# Side-chain replacements in a nanobody modelled against a bacterial aspartyl protease

A tyrosine, flanked in sequence by a glutamate and a lysine, lay on one strand of the site examined on the target, a bacterial aspartyl protease. Nothing was measured in the laboratory: all structures and effects on binding were predicted by computation.

Target sequence: MGITKVPLLVKNPAKPKKVFFAKFLVDSGATHTVVPSTELKKLGIRPQGTEDFLLADGKIISRKVGTALFEYKGIERGAPVLFGEKGDDLLLGIFTLEALGLSLDPLKRKLYKATLRI

Starting nanobody sequence: QVQLVESGGGLVQAGGSLRLSCTASGYTSDDYIGAWYRQAPGKERELVAAILYSGEKIYADSVKGRFTISRDNTKNTVSLQMDSLKPEDTAVYYCNAIYDNDGGVDADEFWGQGTQVTVSS

This is the structural model for those sequences.
């Protein structure tokens, strides 16, 4: 997977004045954006359930999941967020990319605005 | 090629102030994120402050109310005003810049060499 990082703001929809800023590794193989559990707690985002995830090496892990607002270059959208544990990377997953209306061009390693479909 | 040069570090008494400056040379644009990070001995590098593409400012909780980030695009400079300094602010401070390269995914990221800030009690 390419080593491409994108700066994002992460916010709580209920308390949007508090933000978490970090650079996230774009990972088209990940469904959920991964944010450190400690940072989501500081934002006041509560878990809404637990999901199992299959890692690239075949290992299955369980993580808490919630909802966050993500902002990229002034565009703010809600998407599922995974409560990252120690050792987890900060990943930007496909659910957040699609919520922001973005697609990754794998040849140029660039995000572009995707045509919206219904 | 962008090069970042930090200045303004040094030794200061607790309660004092310092102003760090980071000046970019080479290709630059107004569409970038400027940031300051710091690293104390034996610790990981941590974000101190950032000023985003829009001009929105982000601060670590430990420095809110004491530090102020600013940007002067006419001088290609990002500054960090550090007031009410504490011994725990002692670290090497690094300037970081991320320039938009038509999509943001492979944005050009640059780091300065670092400038030492030492706060004595």
């Amino acid at each position: 997977m390419g080593i491409t990082k994108v700066p994002l703001l992460v916010k709580n929809p209920a308390k949007p004045k508090k933000v978490f800023f970090a650079k996230f590794l774009v990972d088209s193989g990940a469904t959920h954006t991964v944010v450190p559990s400690t940072e989501l707690k500081k934002l006041g985002i509560r878990p809404q359930g637990t999901e199992d995830f299959l890692l690239a090496d075949g290992k299955i892990i369980s993580r808490k999941v919630g909802t966050a607002l993500f902002e990229y270059k002034g565009i703010e959208r809600g998407a599922p967020v995974l409560f990252g544990e120690k050792g987890d990377d900060l990943l930007l997953g496909i659910f957040t990319l699609e919520a922001l209306g973005l697609s990754l061009d794998p040849l140029k390693r660039k995000l572009y605005k995707a045509t919206l479909r219904i | 090629q962008v090069q970042l040069v930090e200045s303004g570090g040094g030794l200061v008494q607790a309660g004092g102030s310092l102003r760090l400056s980071c000046t970019a040379s080479g290709y630059t644009s107004d569409d970038y994120i400027g940031a300051w990070y710091r690293q104390a001995p034996g610790k990981e590098r941590e974000l101190v402050a950032a000023i985003l593409y829009s001009g929105e400012k982000i601060y670590a909780d430990s420095v809110k109310g004491r530090f102020t980030i600013s940007r002067d695009n006419t001088k290609n400079t990002v500054s960090l005003q550090m007031d009410s300094l504490k011994p725990e602010d002692t670290a090497v401070y690094y300037c970081n810049a991320i320039y938009d390269n038509d999509g943001g995914v492979d944005a050009d990221e640059f780091w300065g060499q670092g400038t030492q800030v030492t706060v004595s009690s």

Each design made one replacement in the baseline, the best nanobody up to that point. Residues were numbered sequentially along each chain, not by an antibody convention, and CDR1 to CDR3 denote the binder's variable loops.

(1) Replacing Y with W at position 53, in CDR2, gave a predicted gain and set a new baseline. The starting nanobody could not be placed reliably on the target, whereas this design settled with W53 against target P7 and K73. The larger ring probably offered more surface to the proline ring and the hydrocarbon portion of the lysine.

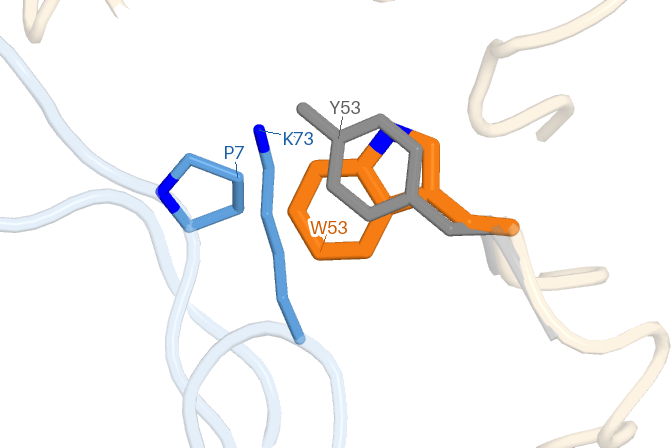
Y to W at position 53 beside target P7 and K73, with the old side chain gray, the new one orange and target residues blue. Dashes in these pictures mark polar contacts in a single prediction; the text follows the consensus of the predictions, so the two can differ.

(2) L to I at position 52, in CDR2, was predicted to improve binding and was carried forward. Both isomers lay against target L9 and F21, so the difference may have arisen nearby. Binder W53 gained contact with target E71, and binder E56 no longer sat close to that like charge, although binder I58 lost target L9.

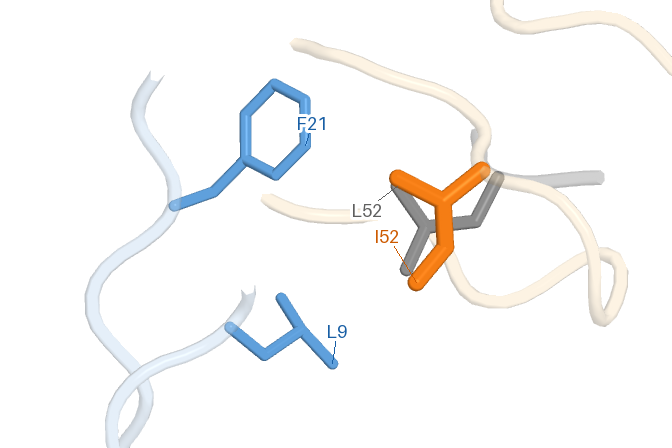
L to I at position 52, with target L9 and F21.

(3) V to M at position 105, in CDR3, produced a predicted loss, and valine stayed. Valine had touched target T4, V6 and L111. Methionine kept L111 but exchanged the others for Y72, L102 and Y112, adding a backbone hydrogen bond to Y72. These contacts did not explain the loss, though ordering a long, flexible side chain may have carried a cost.

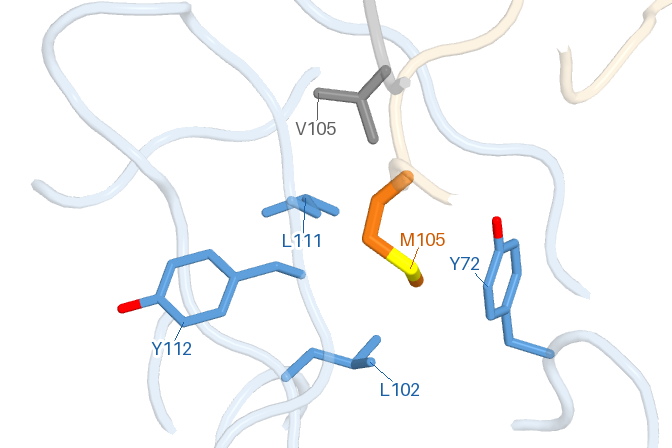
V to M at position 105 near target Y72, L102, L111 and Y112, with the old binder laid onto the new pose.

(4) W to L at position 53, in CDR2, was predicted to impair binding severely and was discarded. Tryptophan had spanned target P7, L9, E71, Y72 and K73; with leucine, no dependable binding arrangement emerged. Together with the starting tyrosine, this suggested that the site favored the breadth of an indole ring over hydrophobicity or aromaticity alone.

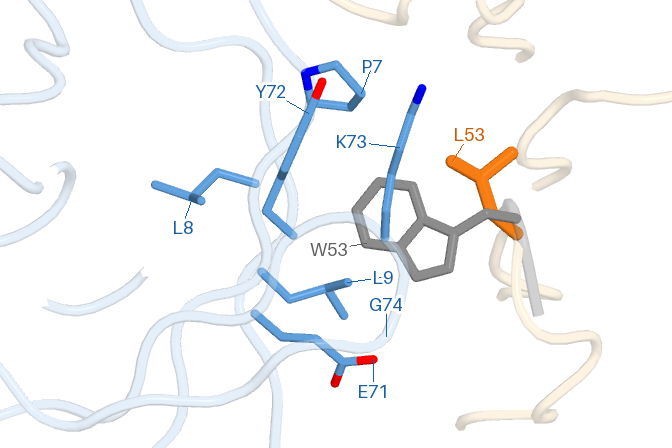
W to L at position 53, with target P7 to L9 and E71 to G74.

(5) I to R at position 98, in CDR3, caused a large predicted loss, leaving the baseline unchanged. Isoleucine had rested against target K23, but the arginine design could not be positioned with confidence. Repulsion between the new positive charge and that lysine was a plausible cause.

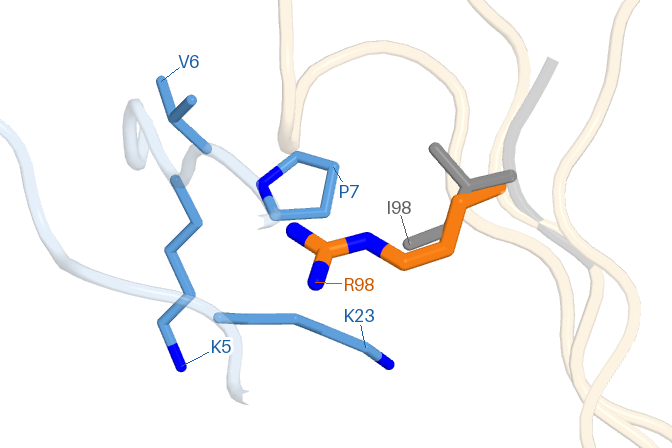
I to R at position 98 near target K5, P7 and K23, with the variant laid onto the earlier design's pose.

(6) With I to R at position 52, in CDR2, binding was predicted to be greatly impaired, and isoleucine was retained. It had covered target L9 and F21, whereas arginine left the binder's placement uncertain. This nonpolar patch had accommodated both leucine and isoleucine, and probably could not compensate for stripping water from a charged group.

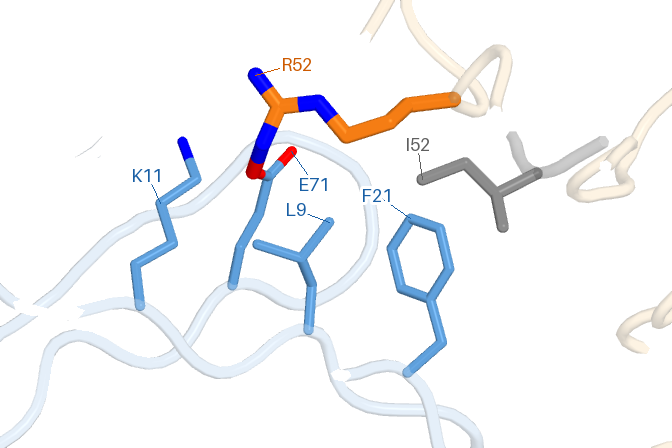
I to R at position 52, with target L9, K11, F21 and E71.

(7) I to F at position 98, in CDR3, yielded a predicted gain and entered the baseline. Phenylalanine kept target K23 and also reached P7, suggesting that a broad, uncharged side chain suited this space. Elsewhere, binder Y37 met target K23, the backbone of binder G104 hydrogen-bonded to target K73, and binder D106 hydrogen-bonded to the backbone of target L111.

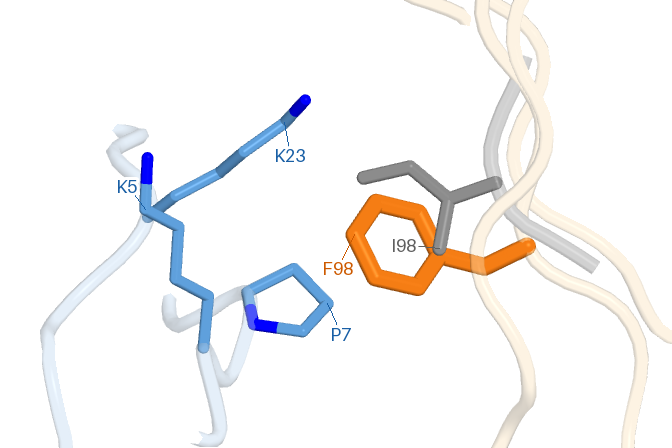
I to F at position 98, with target K5, P7 and K23.

(8) A to P at position 107, in CDR3, was predicted to improve binding, and this design became the baseline. Alanine had only grazed target Y72 and K73, while proline nestled against T4, V6, P7 and L111. Binder Y32, L47 and V105 also gained contacts with target K73, F21 and L102, respectively. Closer packing or a changed loop conformation may have contributed.

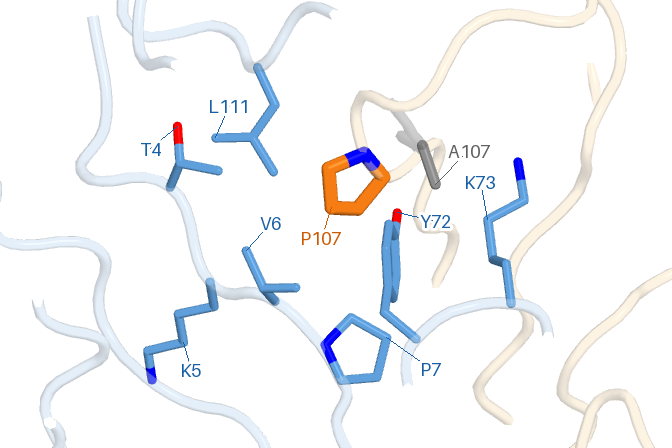
A to P at position 107, with target T4 to P7, Y72, K73 and L111.

(9) P to S at position 107 left predicted binding essentially unchanged, so proline remained. Serine gave up the contacts with target T4, V6, P7 and L111 but hydrogen-bonded to K73, while binder V105 lost target L102. The polar bond may have offset the lost packing, implying that serine and proline each supplied something alanine lacked and that the rigid ring was not essential.

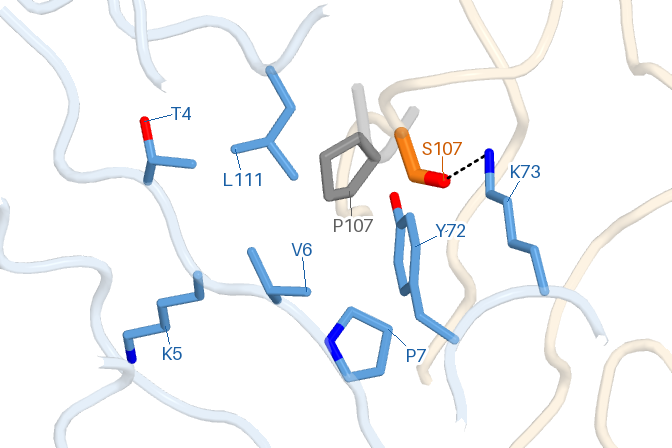
P to S at position 107, with target T4 to P7, Y72, K73 and L111.

(10) E to R at position 56, in CDR2, was predicted to be about neutral and was not adopted. Glutamate had made only glancing contact with target L9, K17 and V19. Arginine lay against V19 and hydrogen-bonded to the K17 backbone, but approached the positive charge of target K11. Binder Y32 also lost target K73, and binder I33 and L47 lost target F21, so benefits and costs may have cancelled.

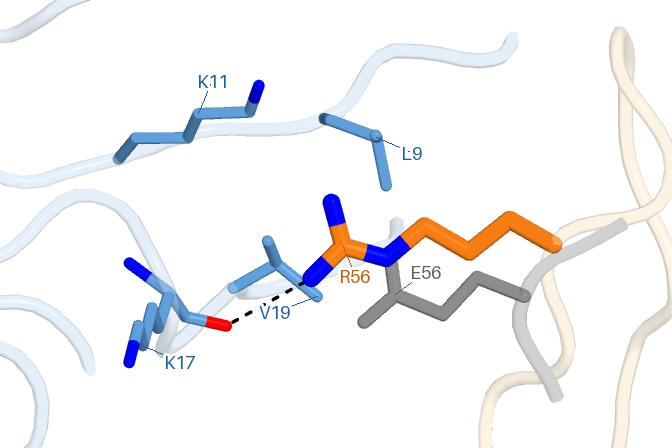
E to R at position 56, with target L9, K11, K17 and V19.

(11) D to F at position 100, in CDR3, brought a predicted gain and was carried forward. A salt bridge with target K73 gave way to packing against Y72 and K73. Binder D31 took over the salt bridge, so the design probably benefited from an aromatic contact while keeping the lysine paired. Binder W53 also regained target P7. The improvement came despite the loss of binder Y32's contact with target K73, binder D61's salt bridge with target K42 and binder N96's hydrogen bond to target K23.

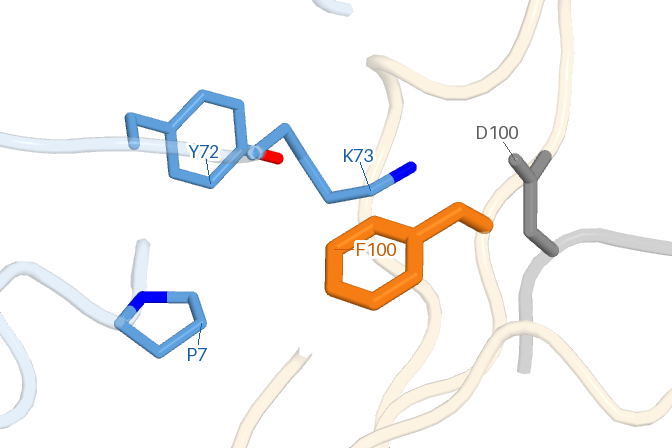
D to F at position 100, with target P7, Y72 and K73.

(12) F to L at position 100 was predicted to impair binding, and phenylalanine stayed. Leucine retained target K73 but not Y72, and binder G104 and V105 lost their backbone hydrogen bonds to that pair. New contacts elsewhere, with target K5, L8 and K23, apparently did not compensate. Of the residues tried here, only phenylalanine reached Y72, which may explain its advantage.

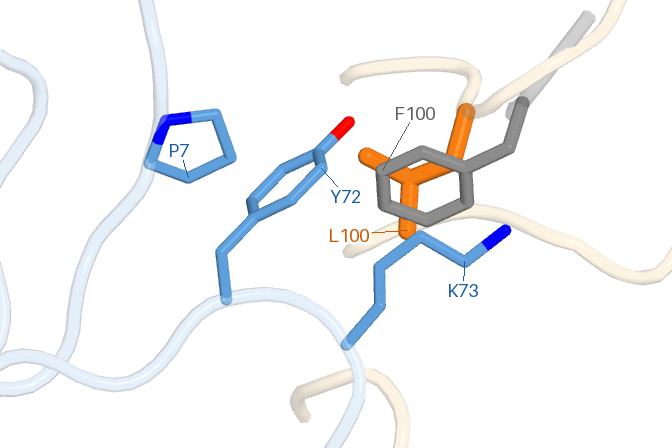
F to L at position 100, with target P7, Y72 and K73.

(13) D to G at position 106, in CDR3, led to a predicted loss and was set aside. Glycine still hydrogen-bonded to the backbone of target L111, but the packing against K110 vanished, although binder D108 formed a salt bridge with that lysine. Binder G104 and V105 lost their backbone bonds to target K73 and Y72, and V105 lost target L102, suggesting that glycine loosened this stretch of the loop.

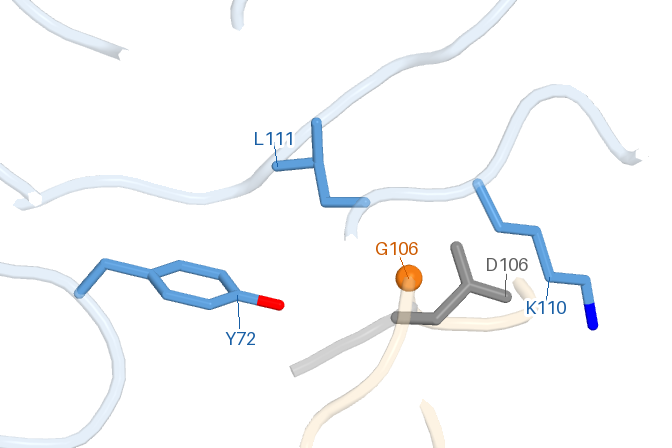
D to G at position 106, with target Y72, K110 and L111.

(14) V to I at position 105, in CDR3, made little predicted difference, and the baseline stood. Isoleucine preserved the backbone bond to target Y72 and the contacts with Y112 and K113, trading L102 for L111. Binder D61 also recovered its salt bridge with target K42. The extra carbon appeared to be accommodated without benefit.

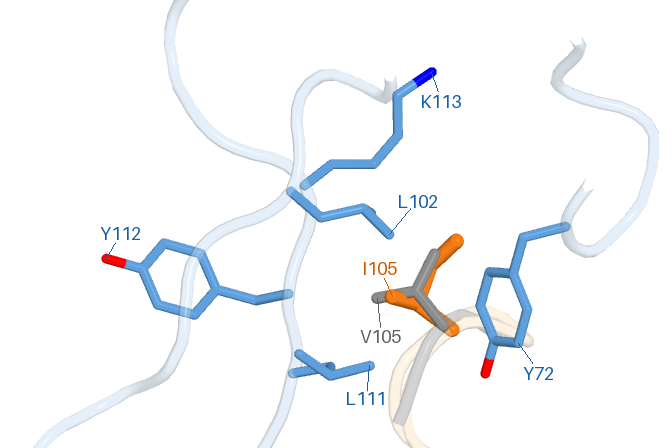
V to I at position 105, with target Y72, L102 and L111 to K113.

(15) G to W at position 104, in CDR3, resulted in a predicted loss, so glycine was kept. Tryptophan spread over target D105, K108, K110, L111 and Y112, but the backbone bond to target K73 disappeared and binder V105 lost target K113. Binder N96 and D106 gained contacts with target K23 and L111, respectively. Glycine may have allowed a loop shape worth more than all this added contact.

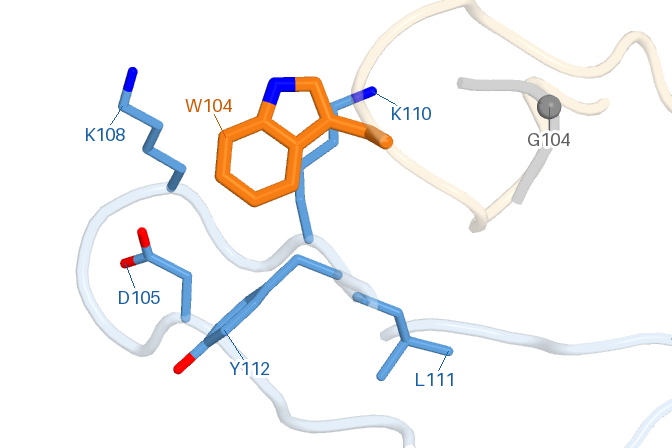
G to W at position 104 near target D105, K108 and K110 to Y112, with the old binder laid onto the new pose.

(16) After D to E at position 102, in CDR3, predicted binding was much the same, and aspartate remained. Either acid formed a salt bridge with target K110. Glutamate also lay along that lysine, and binder P107 reached target I3, but the extra length seemed to add little once the charges were paired.

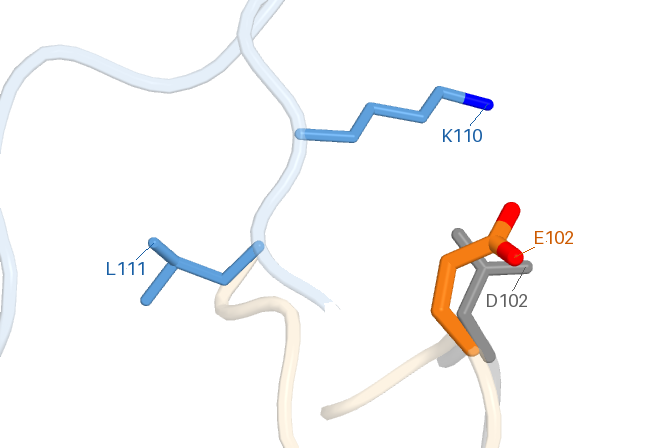
D to E at position 102, with target K110 and L111.

(17) D to T at position 31, in CDR1, was predicted to impair binding and was not kept. Aspartate had formed a salt bridge with target K73, whereas threonine made no persistent contact. Binder W53 also lost target P7, while binder N96 gained a hydrogen bond to target K23. Removing the charge partner of K73 was the likeliest cause.

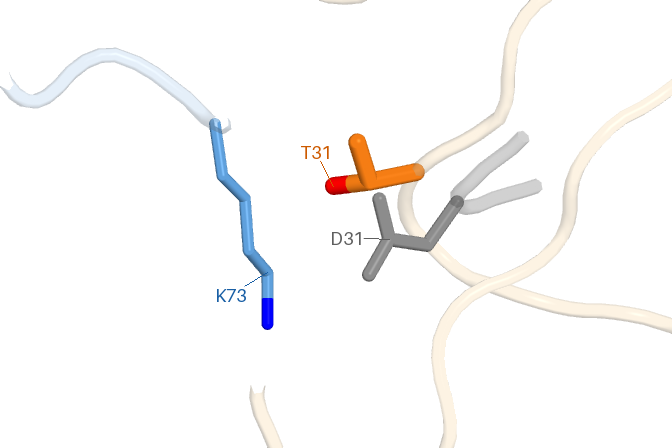
D to T at position 31, with target K73.

(18) V to L at position 105, in CDR3, gave no appreciable predicted change, and valine was retained. Leucine kept the backbone bond to target Y72 and the contacts with L102 and K113, but lost Y112. Binder D61 paired with target K42, and binder P107 touched target I3. The branched aliphatic residues thus appeared interchangeable here; methionine had fared worse, although on an earlier baseline.

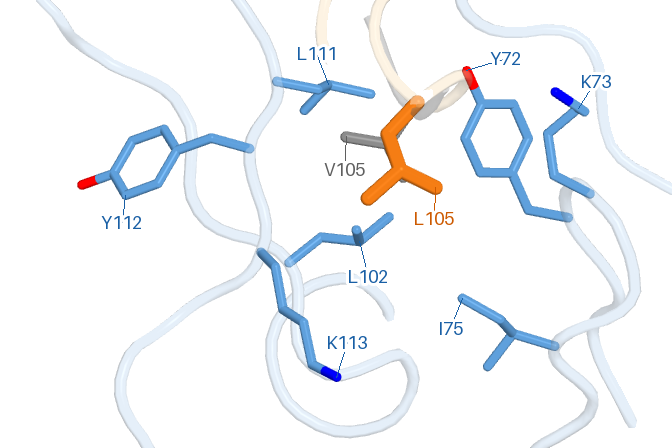
V to L at position 105, with target Y72, L102 and L111 to K113.

The best design overall was design 11, which showed a large predicted gain over the start and a confidently modelled interface. It combined L to I at position 52, Y to W at position 53, I to F at position 98, D to F at position 100 and A to P at position 107.

Final nanobody sequence: QVQLVESGGGLVQAGGSLRLSCTASGYTSDDYIGAWYRQAPGKERELVAAIIWSGEKIYADSVKGRFTISRDNTKNTVSLQMDSLKPEDTAVYYCNAFYFNDGGVDPDEFWGQGTQVTVSS

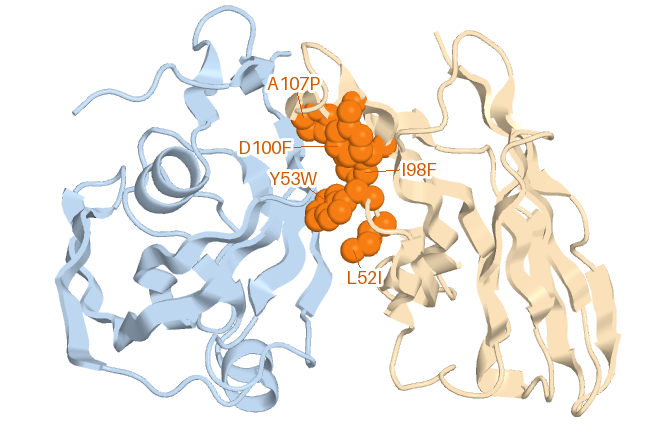
The whole final complex, with the target pale blue, the binder pale orange and side chains that differ from the start as orange spheres.

The predictions favored a binder that covered the target's strands with hydrophobic side chains and met its lysines with acids. In CDR2, this meant isoleucine at 52 against target L9 and F21, and tryptophan at 53 reaching from target P7 to K73. In CDR3, phenylalanine was preferred at 98, against target P7 and K23, and at 100, against target Y72 and K73. Binder D31, D102 and E109 paired with target K73, K110 and K23, respectively; either acid served at 102, and position 109 was not varied.

Further along CDR3, the predictions favored glycine at 104, a branched aliphatic residue at 105, aspartate at 106 and proline or serine at 107, with the hydrogen bonds to target Y72, K73 and L111 preserved. They weighed most heavily against arginine at binder positions 52 and 98 and leucine at 53. They also disfavored removing the ring at 100 or the acids at 31 and 106, and adding bulk at 104, even though that bulk reached more of the target.